A site built mostly from β-strands asks a binder to cover nonpolar side chains while also satisfying the polar groups and exposed backbone among them. That was the problem facing an antibody Fv against GTP cyclohydrolase 1 feedback regulatory protein from Xenopus tropicalis. All structures and binding outcomes described here were predicted, not measured.

Target sequence: MPYVLISTQIRMETGPTIVGDEFSDTQLMAQLEADKRTVLGNNFSEYCVNEPPRVTLNKLEKLGYRVVSMTGVGQTLVWCLHKE

Starting design: VH: EVQLVESGGGLVQPGGSLRLSCAASGFNPYLDSINWVRQAPGKGLEWVGEIAMRLFRGTTHYAESVKGRFTISRDDSKNSLYLQMNSLKTEDTAVYYCARSGFIVTKDSLTYIAMDPWGQGTTVTVSS VL: DIVMTQTPLSLSVTPGQPASISCKSSQSVLNILGQNLLNWVLQKPGQSPQRLIYEASKRASGVPDRFSGSGSGTDFTLKISRVEAEDVGVYYCMQYFDGSTFGQGTKLEIK

Backbone model:
Amino acid sequence: MPYVLISTQIRMETGPTIVGDEFSDTQLMAQLEADKRTVLGNNFSEYCVNEPPRVTLNKLEKLGYRVVSMTGVGQTLVWCLHKE
Amino acid sequence: EVQLVESGGGLVQPGGSLRLSCAASGFNPYLDSINWVRQAPGKGLEWVGEIAMRLFRGTTHYAESVKGRFTISRDDSKNSLYLQMNSLKTEDTAVYYCARSGFIVTKDSLTYIAMDPWGQGTTVTVSS
Amino acid sequence: DIVMTQTPLSLSVTPGQPASISCKSSQSVLNILGQNLLNWVLQKPGQSPQRLIYEASKRASGVPDRFSGSGSGTDFTLKISRVEAEDVGVYYCMQYFDGSTFGQGTKLEIK
Repeated sequence: MPYVLISTQIRMETGPTIVGDEFSDTQLMAQLEADKRTVLGNNFSEYCVNEPPRVTLNKLEKLGYRVVSMTGVGQTLVWCLHKE
Repeated sequence: EVQLVESGGGLVQPGGSLRLSCAASGFNPYLDSINWVRQAPGKGLEWVGEIAMRLFRGTTHYAESVKGRFTISRDDSKNSLYLQMNSLKTEDTAVYYCARSGFIVTKDSLTYIAMDPWGQGTTVTVSS
Repeated sequence: DIVMTQTPLSLSVTPGQPASISCKSSQSVLNILGQNLLNWVLQKPGQSPQRLIYEASKRASGVPDRFSGSGSGTDFTLKISRVEAEDVGVYYCMQYFDGSTFGQGTKLEIK
């Protein structure tokens, strides 16, 4: 997938940062050092990191991704990144 | 494009239970959430609850009027979302809609769309 | 829950005349990025609701420019510069800052 979305529902200084789901590119998830876990009650898995989004954004920049947009929904922040 | 079709409405006695379904096509569980909204006869729109997109960790939220009685769930392998309604009361009589909220992603933008599209609704009647 | 209060609850308007609907929220719906998470929604007779305005002031695709939204924080207004017969229905404001909640609705009729 050429686009990556990451989000945080917790203060931007602590994380966790959500970086994917069970259909995400597993090589990318490993490069982000993301943990895969099952979300209780919803029968799906997510990839997350226990770090602020700043750290994840820096890792993605080194992998060739660029932030193309950022928005917020309620208290959740979302970044959209793209790699050519 | 996202299309939503509700089903499962019907007549039920007070204290009973009913499960509504929202069949979603073109739906991306990672970027799309589903809301349930109801409209009692002759009344306005009332938000019932939501199940969030996976990007928002799939959390559920409910209006106070239904909390503890209604449960929203999803089955992404079937592209379906459900509203389980327990301990039904006559004031739960309404047309129930599902509505998508989610992101539109382009090369230059990320736009959040709240409640577009809506399904056509399914009618629940709670009476003796 | 954030309570949304609309005024008036009913309007009867001569075609070609303006209409204005107020919406007030019990808490601010302005997020930290400066976006007002407020929609205006129209339900025409016998139809499902449809989105008109998002982020308080932005028109949804296909919505005529006679519709405009304004306001910030807790006070919002929908204006129709010249009401047409096809504008009849019930207008709702809706916040999506914390859960979602609707105003009571404003019924617009043609006089």

Numbering is sequential along each chain. Binder residues are marked VH or VL, and unmarked residues belong to the target. Each variant was compared with the baseline, the best design up to that point.

The first swap, VH Val105Leu, lengthened a CDR-H3 side chain that lay against Tyr3 and Leu5. The variant ranked slightly higher and became the baseline. Leucine kept Tyr3 and traded Leu5 for Cys80, so its extra reach may have offset the polar contacts lost elsewhere.

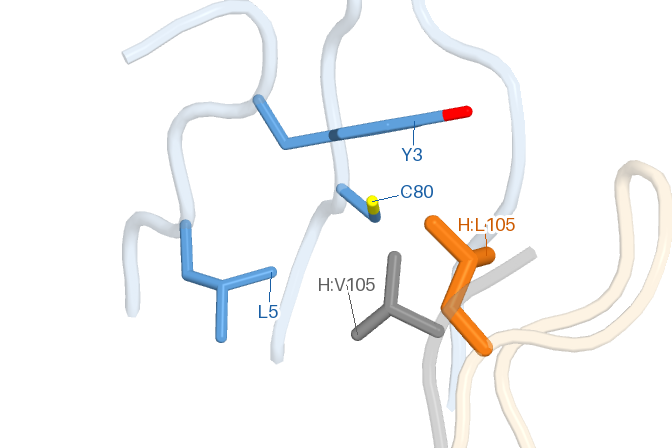
VH Val105Leu, with the old side chain in gray, the new one in orange and target residues Tyr3, Leu5 and Cys80 in blue. Throughout, dashed lines are the polar contacts of just the one model drawn; some don't hold up in repeat predictions, and the text doesn't count them.

VH Phe56Leu/Leu105Ile was combined with VL Tyr96Phe. VH Phe56, in CDR-H2, had covered Val73, Thr76 and Val78, VH Leu105 had met Tyr3 and Cys80, and VL Tyr96 had grazed Gly74. The ranking hardly moved, and the baseline stayed. VH Leu56 gave up Val78, VH Ile105 exchanged Cys80 for Leu5, and VL Phe96 remained peripheral, suggesting a roughly even trade.

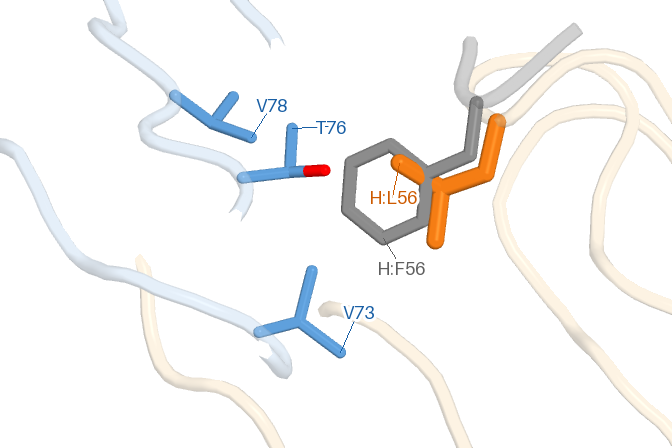
VH Phe56Leu beside Val73, Thr76 and Val78.

Next came VH Ala52Gln/Leu55Ile with VL Phe97Leu. In CDR-H2, VH Ala52 had no lasting partner, while VH Leu55 touched Leu5, Ser7 and Val78; VL Phe97 brushed Gly74 and Gln75. This variant ranked about level and was set aside. VH Ile55 lost Val78 but kept the backbone hydrogen bond to Ser7, and the other new side chains made little or no contact.

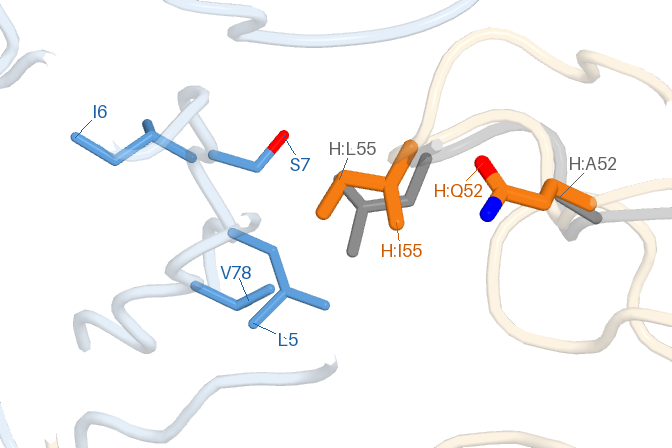
VH Ala52Gln/Leu55Ile with Leu5, Ile6, Ser7 and Val78.

VH Phe56Leu/Asp108Glu was joined by VL Leu37Phe in CDR-L1. VH Phe56 had rested on Val73, Thr76 and Val78, whereas VH Asp108 only skimmed Val68 and Ser69, and VL Leu37 only Gly72 and Gly74. The combination ranked higher and was carried forward. VL Phe37 spread over Gly72, Val73 and Gly74, while neither VH swap added a partner. Glycines leave backbone accessible to a flat ring, which may explain the gain, although no swap was isolated.

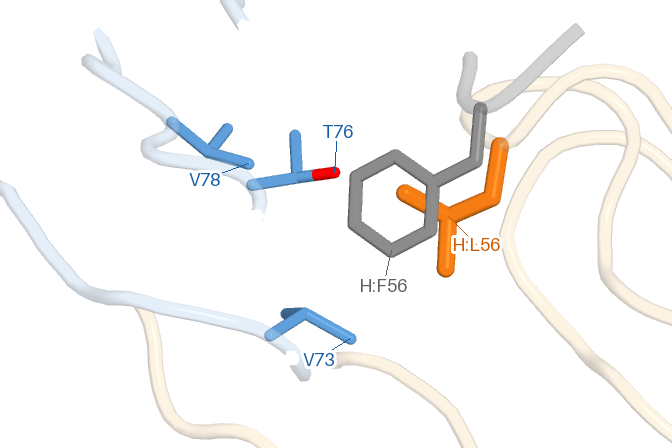
VH Phe56Leu facing Val73, Thr76 and Val78.

VH Arg57Phe removed a CDR-H2 arginine that formed a salt bridge with Glu46 and a backbone hydrogen bond to Asn42. The rank was essentially unchanged, so the baseline held. The binder shifted, and the ring settled against Ser7, Thr8, Gln9, Ile18 and Thr76. This new packing may have been cancelled by the loss of salt bridges and of VL contacts with Leu77.

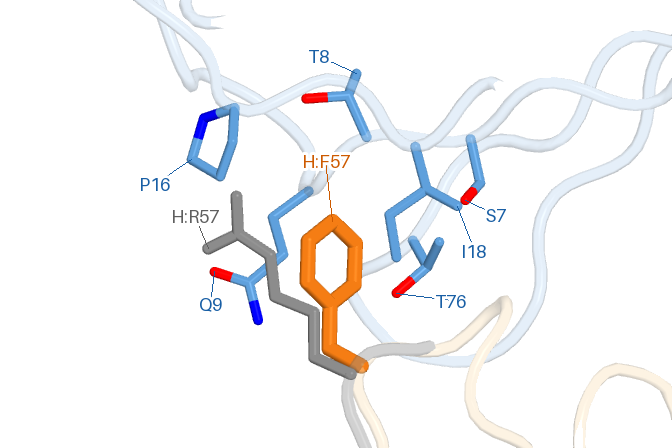
VH Arg57Phe near Ser7, Thr8, Gln9, Ile18 and Thr76, with the old binder overlaid on the new pose.

VH Leu55Ile moved the branch point of a side chain that, in this baseline, leaned on Leu5. It ranked much the same and was not kept. Isoleucine retained Leu5 and engaged Ser7, including through a backbone hydrogen bond, but VH Arg57 lost its bond to Asn42, perhaps evening the balance.

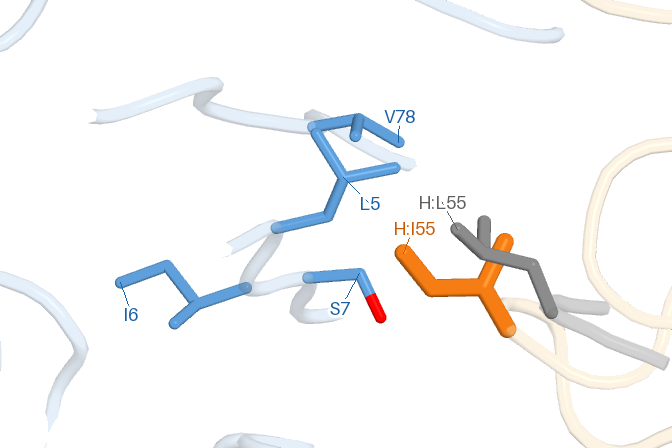
VH Leu55Ile alongside Leu5, Ile6, Ser7 and Val78.

VH Arg57Phe was then paired with VL Phe97Asn in CDR-L3. The arginine had engaged Asn42 and Glu46, and VL Phe97 had lain against Gln75. Together they ranked far higher, giving a new baseline. The binder shifted again: VH Phe57 met Ser7, Thr8, Gln9, Ile18 and Thr76, VH Pro29 reached Phe44, and VH Tyr30 gained Ile18 and Gly20. Since the VH swap alone had been neutral, VL Asn97 made the difference here, despite only grazing Gly74. Removing the bulky VL ring may have let the shifted binder sit more comfortably.

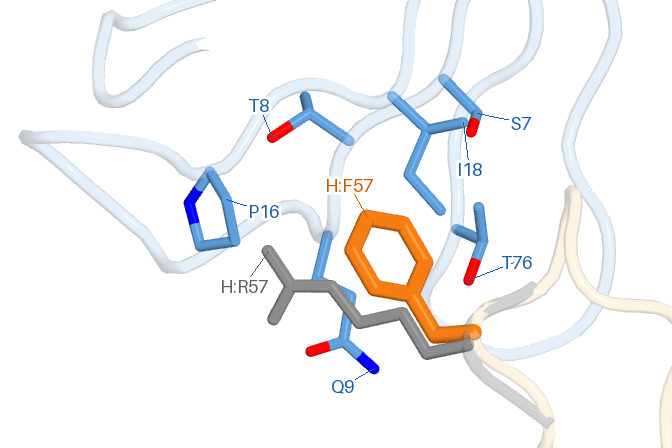
VH Arg57Phe among Ser7, Thr8, Gln9, Ile18 and Thr76, with the earlier binder superimposed on the new pose.

VH Tyr30Gln/Phe57Thr made two aromatic positions polar. The CDR-H1 tyrosine had covered Ile18, Gly20, Asp21 and Phe44, and the phenylalanine the patch around Gln9. The variant ranked far lower and was dropped. In an altered pose, VH Gln30 kept only Asp21, while VH Thr57 touched Gln9 and made a backbone hydrogen bond to Asn42. Uncovering Ile18 and its neighbours probably mattered, though the loss could not be apportioned between the swaps.

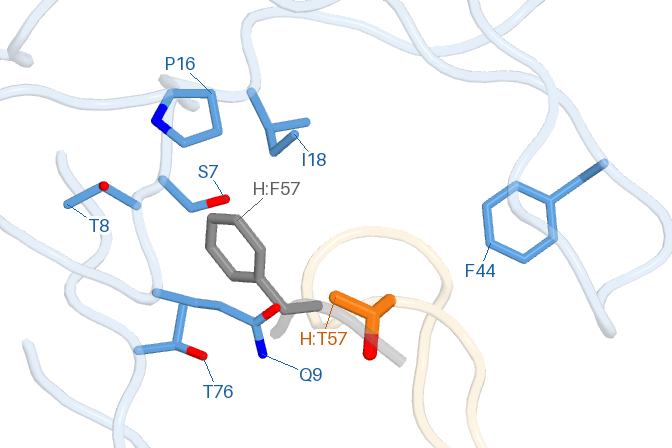
VH Phe57Thr with Ser7, Gln9, Ile18, Phe44 and Thr76.

Another variant carried VH Leu56Trp/Glu108Thr and VL Ile32Leu. VH Leu56 had contacted Val73 and Thr76, VH Glu108 had reached Val68, and VL Ile32 had met Gly72 and Leu77. It ranked far below the baseline. Tryptophan added Val78, but threonine made only glancing contact, and VL Leu32 moved to Ile10. VH Pro29 and VH Tyr30 also left Phe44, suggesting that the combination disturbed the wider fit.

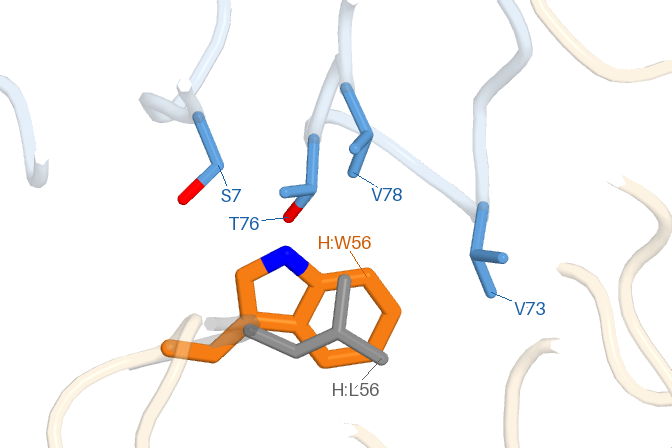
VH Leu56Trp near Ser7, Val73, Thr76 and Val78.

VH Asn28Val/Pro29Leu altered CDR-H1, where the asparagine had skirted Asp21 and Phe44 and the proline had sat against Phe44. A far lower rank followed. Neither replacement held on to the target, and VH Tyr30 lost Ile18, Gly20 and Asp21. The original pair, with proline's restricted backbone, may have shaped the loop that presented this tyrosine.

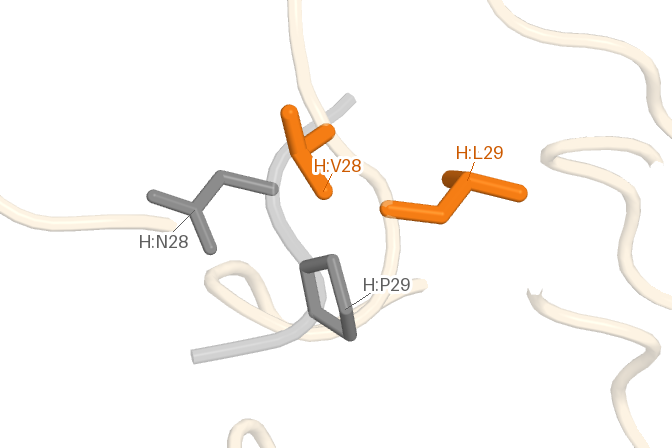
VH Asn28Val/Pro29Leu, with the old binder overlaid on the new pose and no target residue near enough to draw.

VH Phe57Thr, by itself, replaced the ring that spanned Ser7, Thr8, Gln9, Ile18 and Thr76. This ranked far lower too. Threonine touched Gln9 and Ile18 and hydrogen-bonded to Gln9, while CDR-H1 lost contacts with Ile18 and Phe44. The added hydrogen bond apparently could not replace broad ring packing.

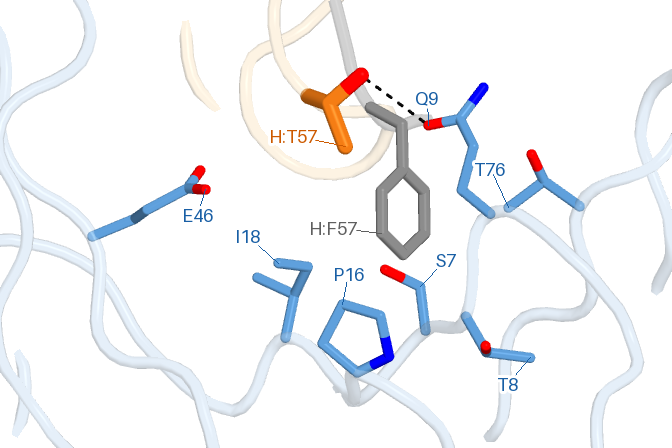
VH Phe57Thr beside Ser7, Gln9, Ile18, Glu46 and Thr76.

VH Phe57Arg took the ring off that same patch and restored the starting residue, with VL Asn97 still present. The reversion ranked far lower. Arginine recovered Asn42 and the Glu46 salt bridge and touched Val39, but the binder moved and VH Tyr30 left Ile18 and Gly20. The earlier large gain therefore seemed to require VH Phe57 and VL Asn97 together.

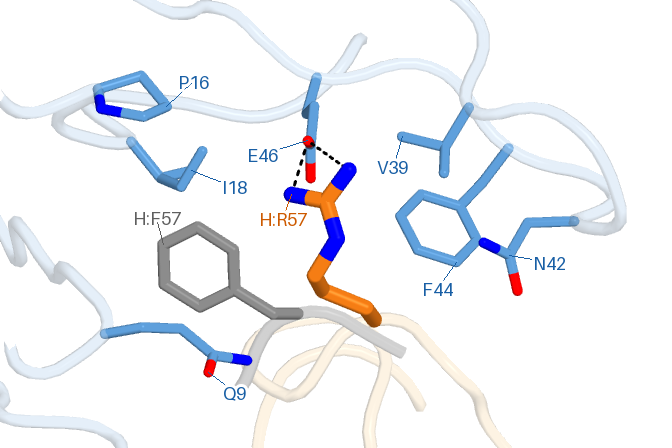
VH Phe57Arg with Gln9, Ile18, Val39, Asn42 and Glu46.

VH Arg54Trp/Phe103Met/Leu105Val spanned CDR-H2 and CDR-H3. The arginine had touched Val39 and Phe44 and paired with Glu46, close to the like charge of Arg37. The phenylalanine had covered Thr71, Val73 and Val78, and the leucine Tyr3 and Cys80. With the rank about unchanged, the baseline remained. Tryptophan kept Val39 and Phe44, methionine kept only Thr71, and valine met Tyr3 and Leu5. Relief of charge repulsion may have balanced the losses.

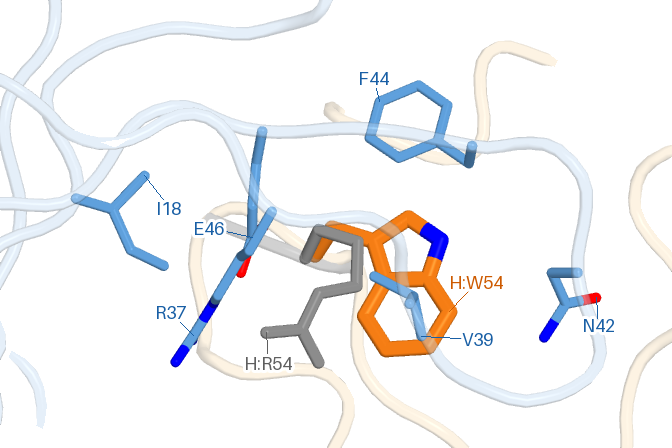
VH Arg54Trp near Arg37, Val39, Phe44 and Glu46.

VH Tyr30Gly/Leu55Ile removed the ring over Ile18, Gly20, Asp21 and Phe44 and reshaped the side chain on Leu5, Ser7 and Val78. The pair ranked far lower. Glycine had no stable contact, while isoleucine kept Leu5 and Ser7 and exchanged Val78 for Ile6 and Ile18. Because VH Leu55Ile had been neutral on an earlier baseline, the missing tyrosine was the likelier cause.

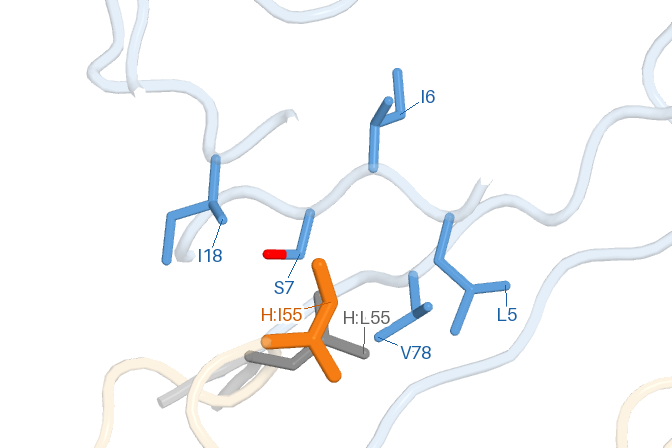
VH Leu55Ile among Leu5, Ile6, Ser7, Ile18 and Val78.

VH Tyr112Val shortened a CDR-H3 residue that rested on Val73. The variant ranked lower. Valine scarcely reached Thr71 and Val73, and VH Phe103 lost Thr71, so the tyrosine probably both covered the target and supported nearby binder side chains.

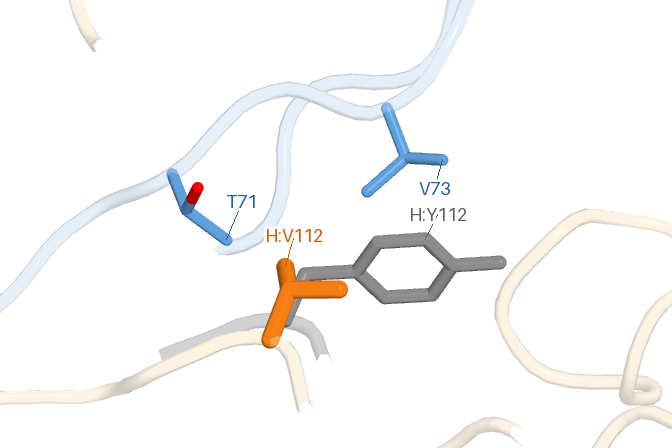
VH Tyr112Val beside Thr71 and Val73.

VL Leu33Ile changed a CDR-L1 residue lying against Met70 and Thr71. It made no appreciable difference to the rank and was not adopted. Isoleucine kept both partners, suggesting that either branching pattern fitted there.

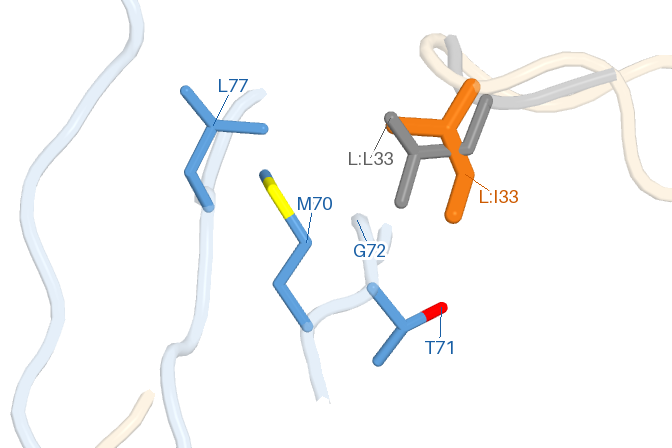
VL Leu33Ile with Met70, Thr71, Gly72 and Leu77.

VH Leu31Val accompanied VL Ile32Asn; the leucine had brushed Leu5, and the isoleucine had covered Gly72 and Leu77. This variant ranked lower. VH Val31 remained marginal, while VL Asn32 turned to Ile10 and hydrogen-bonded to the Gly74 backbone. Losing nonpolar contact with Leu77 was a plausible cause, but neither swap was tested alone.

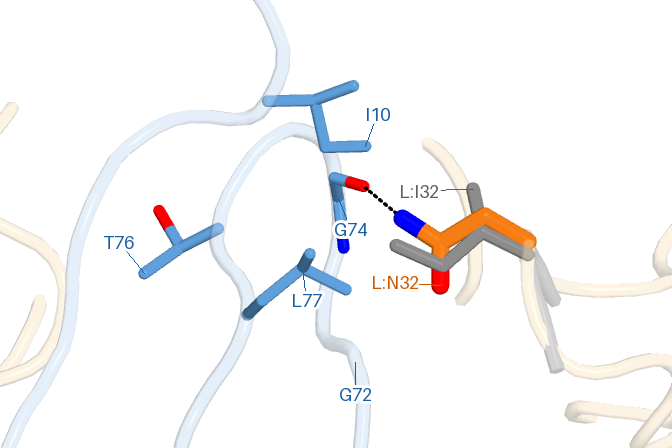
VL Ile32Asn near Ile10, Gly72, Gly74 and Leu77.

The best design overall carried VH Phe56Leu/Arg57Phe/Val105Leu/Asp108Glu and VL Leu37Phe/Phe97Asn. It ranked far higher than the start, and its interface was predicted with confidence.

Final design: VH: EVQLVESGGGLVQPGGSLRLSCAASGFNPYLDSINWVRQAPGKGLEWVGEIAMRLLFGTTHYAESVKGRFTISRDDSKNSLYLQMNSLKTEDTAVYYCARSGFILTKESLTYIAMDPWGQGTTVTVSS VL: DIVMTQTPLSLSVTPGQPASISCKSSQSVLNILGQNFLNWVLQKPGQSPQRLIYEASKRASGVPDRFSGSGSGTDFTLKISRVEAEDVGVYYCMQYNDGSTFGQGTKLEIK

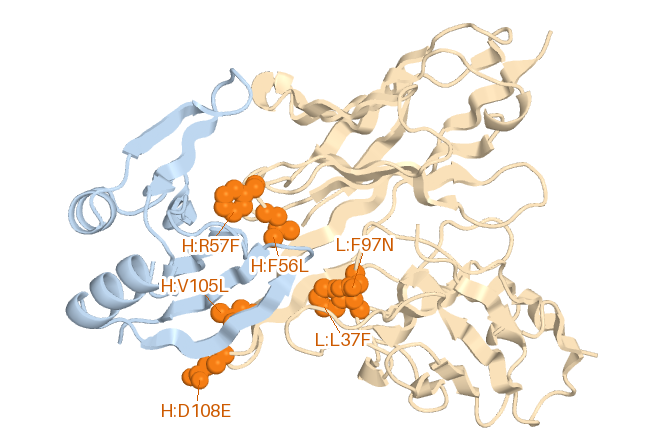
The final complex, with the target in pale blue, the binder in pale orange and the side chains that differ from the start as orange spheres.

The predictions favored broad aromatic and aliphatic coverage of this target's strands. The clearest preference was for phenylalanine at VH 57, over Ser7 to Gln9, Ile18 and Thr76, together with the smaller, polar asparagine at VL 97. They also favored VH Tyr30 over Ile18 and Phe44, the adjoining VH Asn28 and VH Pro29, and VH Tyr112 on Val73. Leucine had a slight edge at VH 105, while support for a ring at VL 37 and isoleucine at VL 32 came only from combined swaps. Either leucine or isoleucine served at VH 55 and VL 33.

The changes to avoid, by these predictions, were shrinking the rings at VH 30, VH 57 or VH 112, returning arginine to VH 57, and remodelling the start of CDR-H1. New hydrogen bonds or salt bridges did not rescue variants that gave up that packing.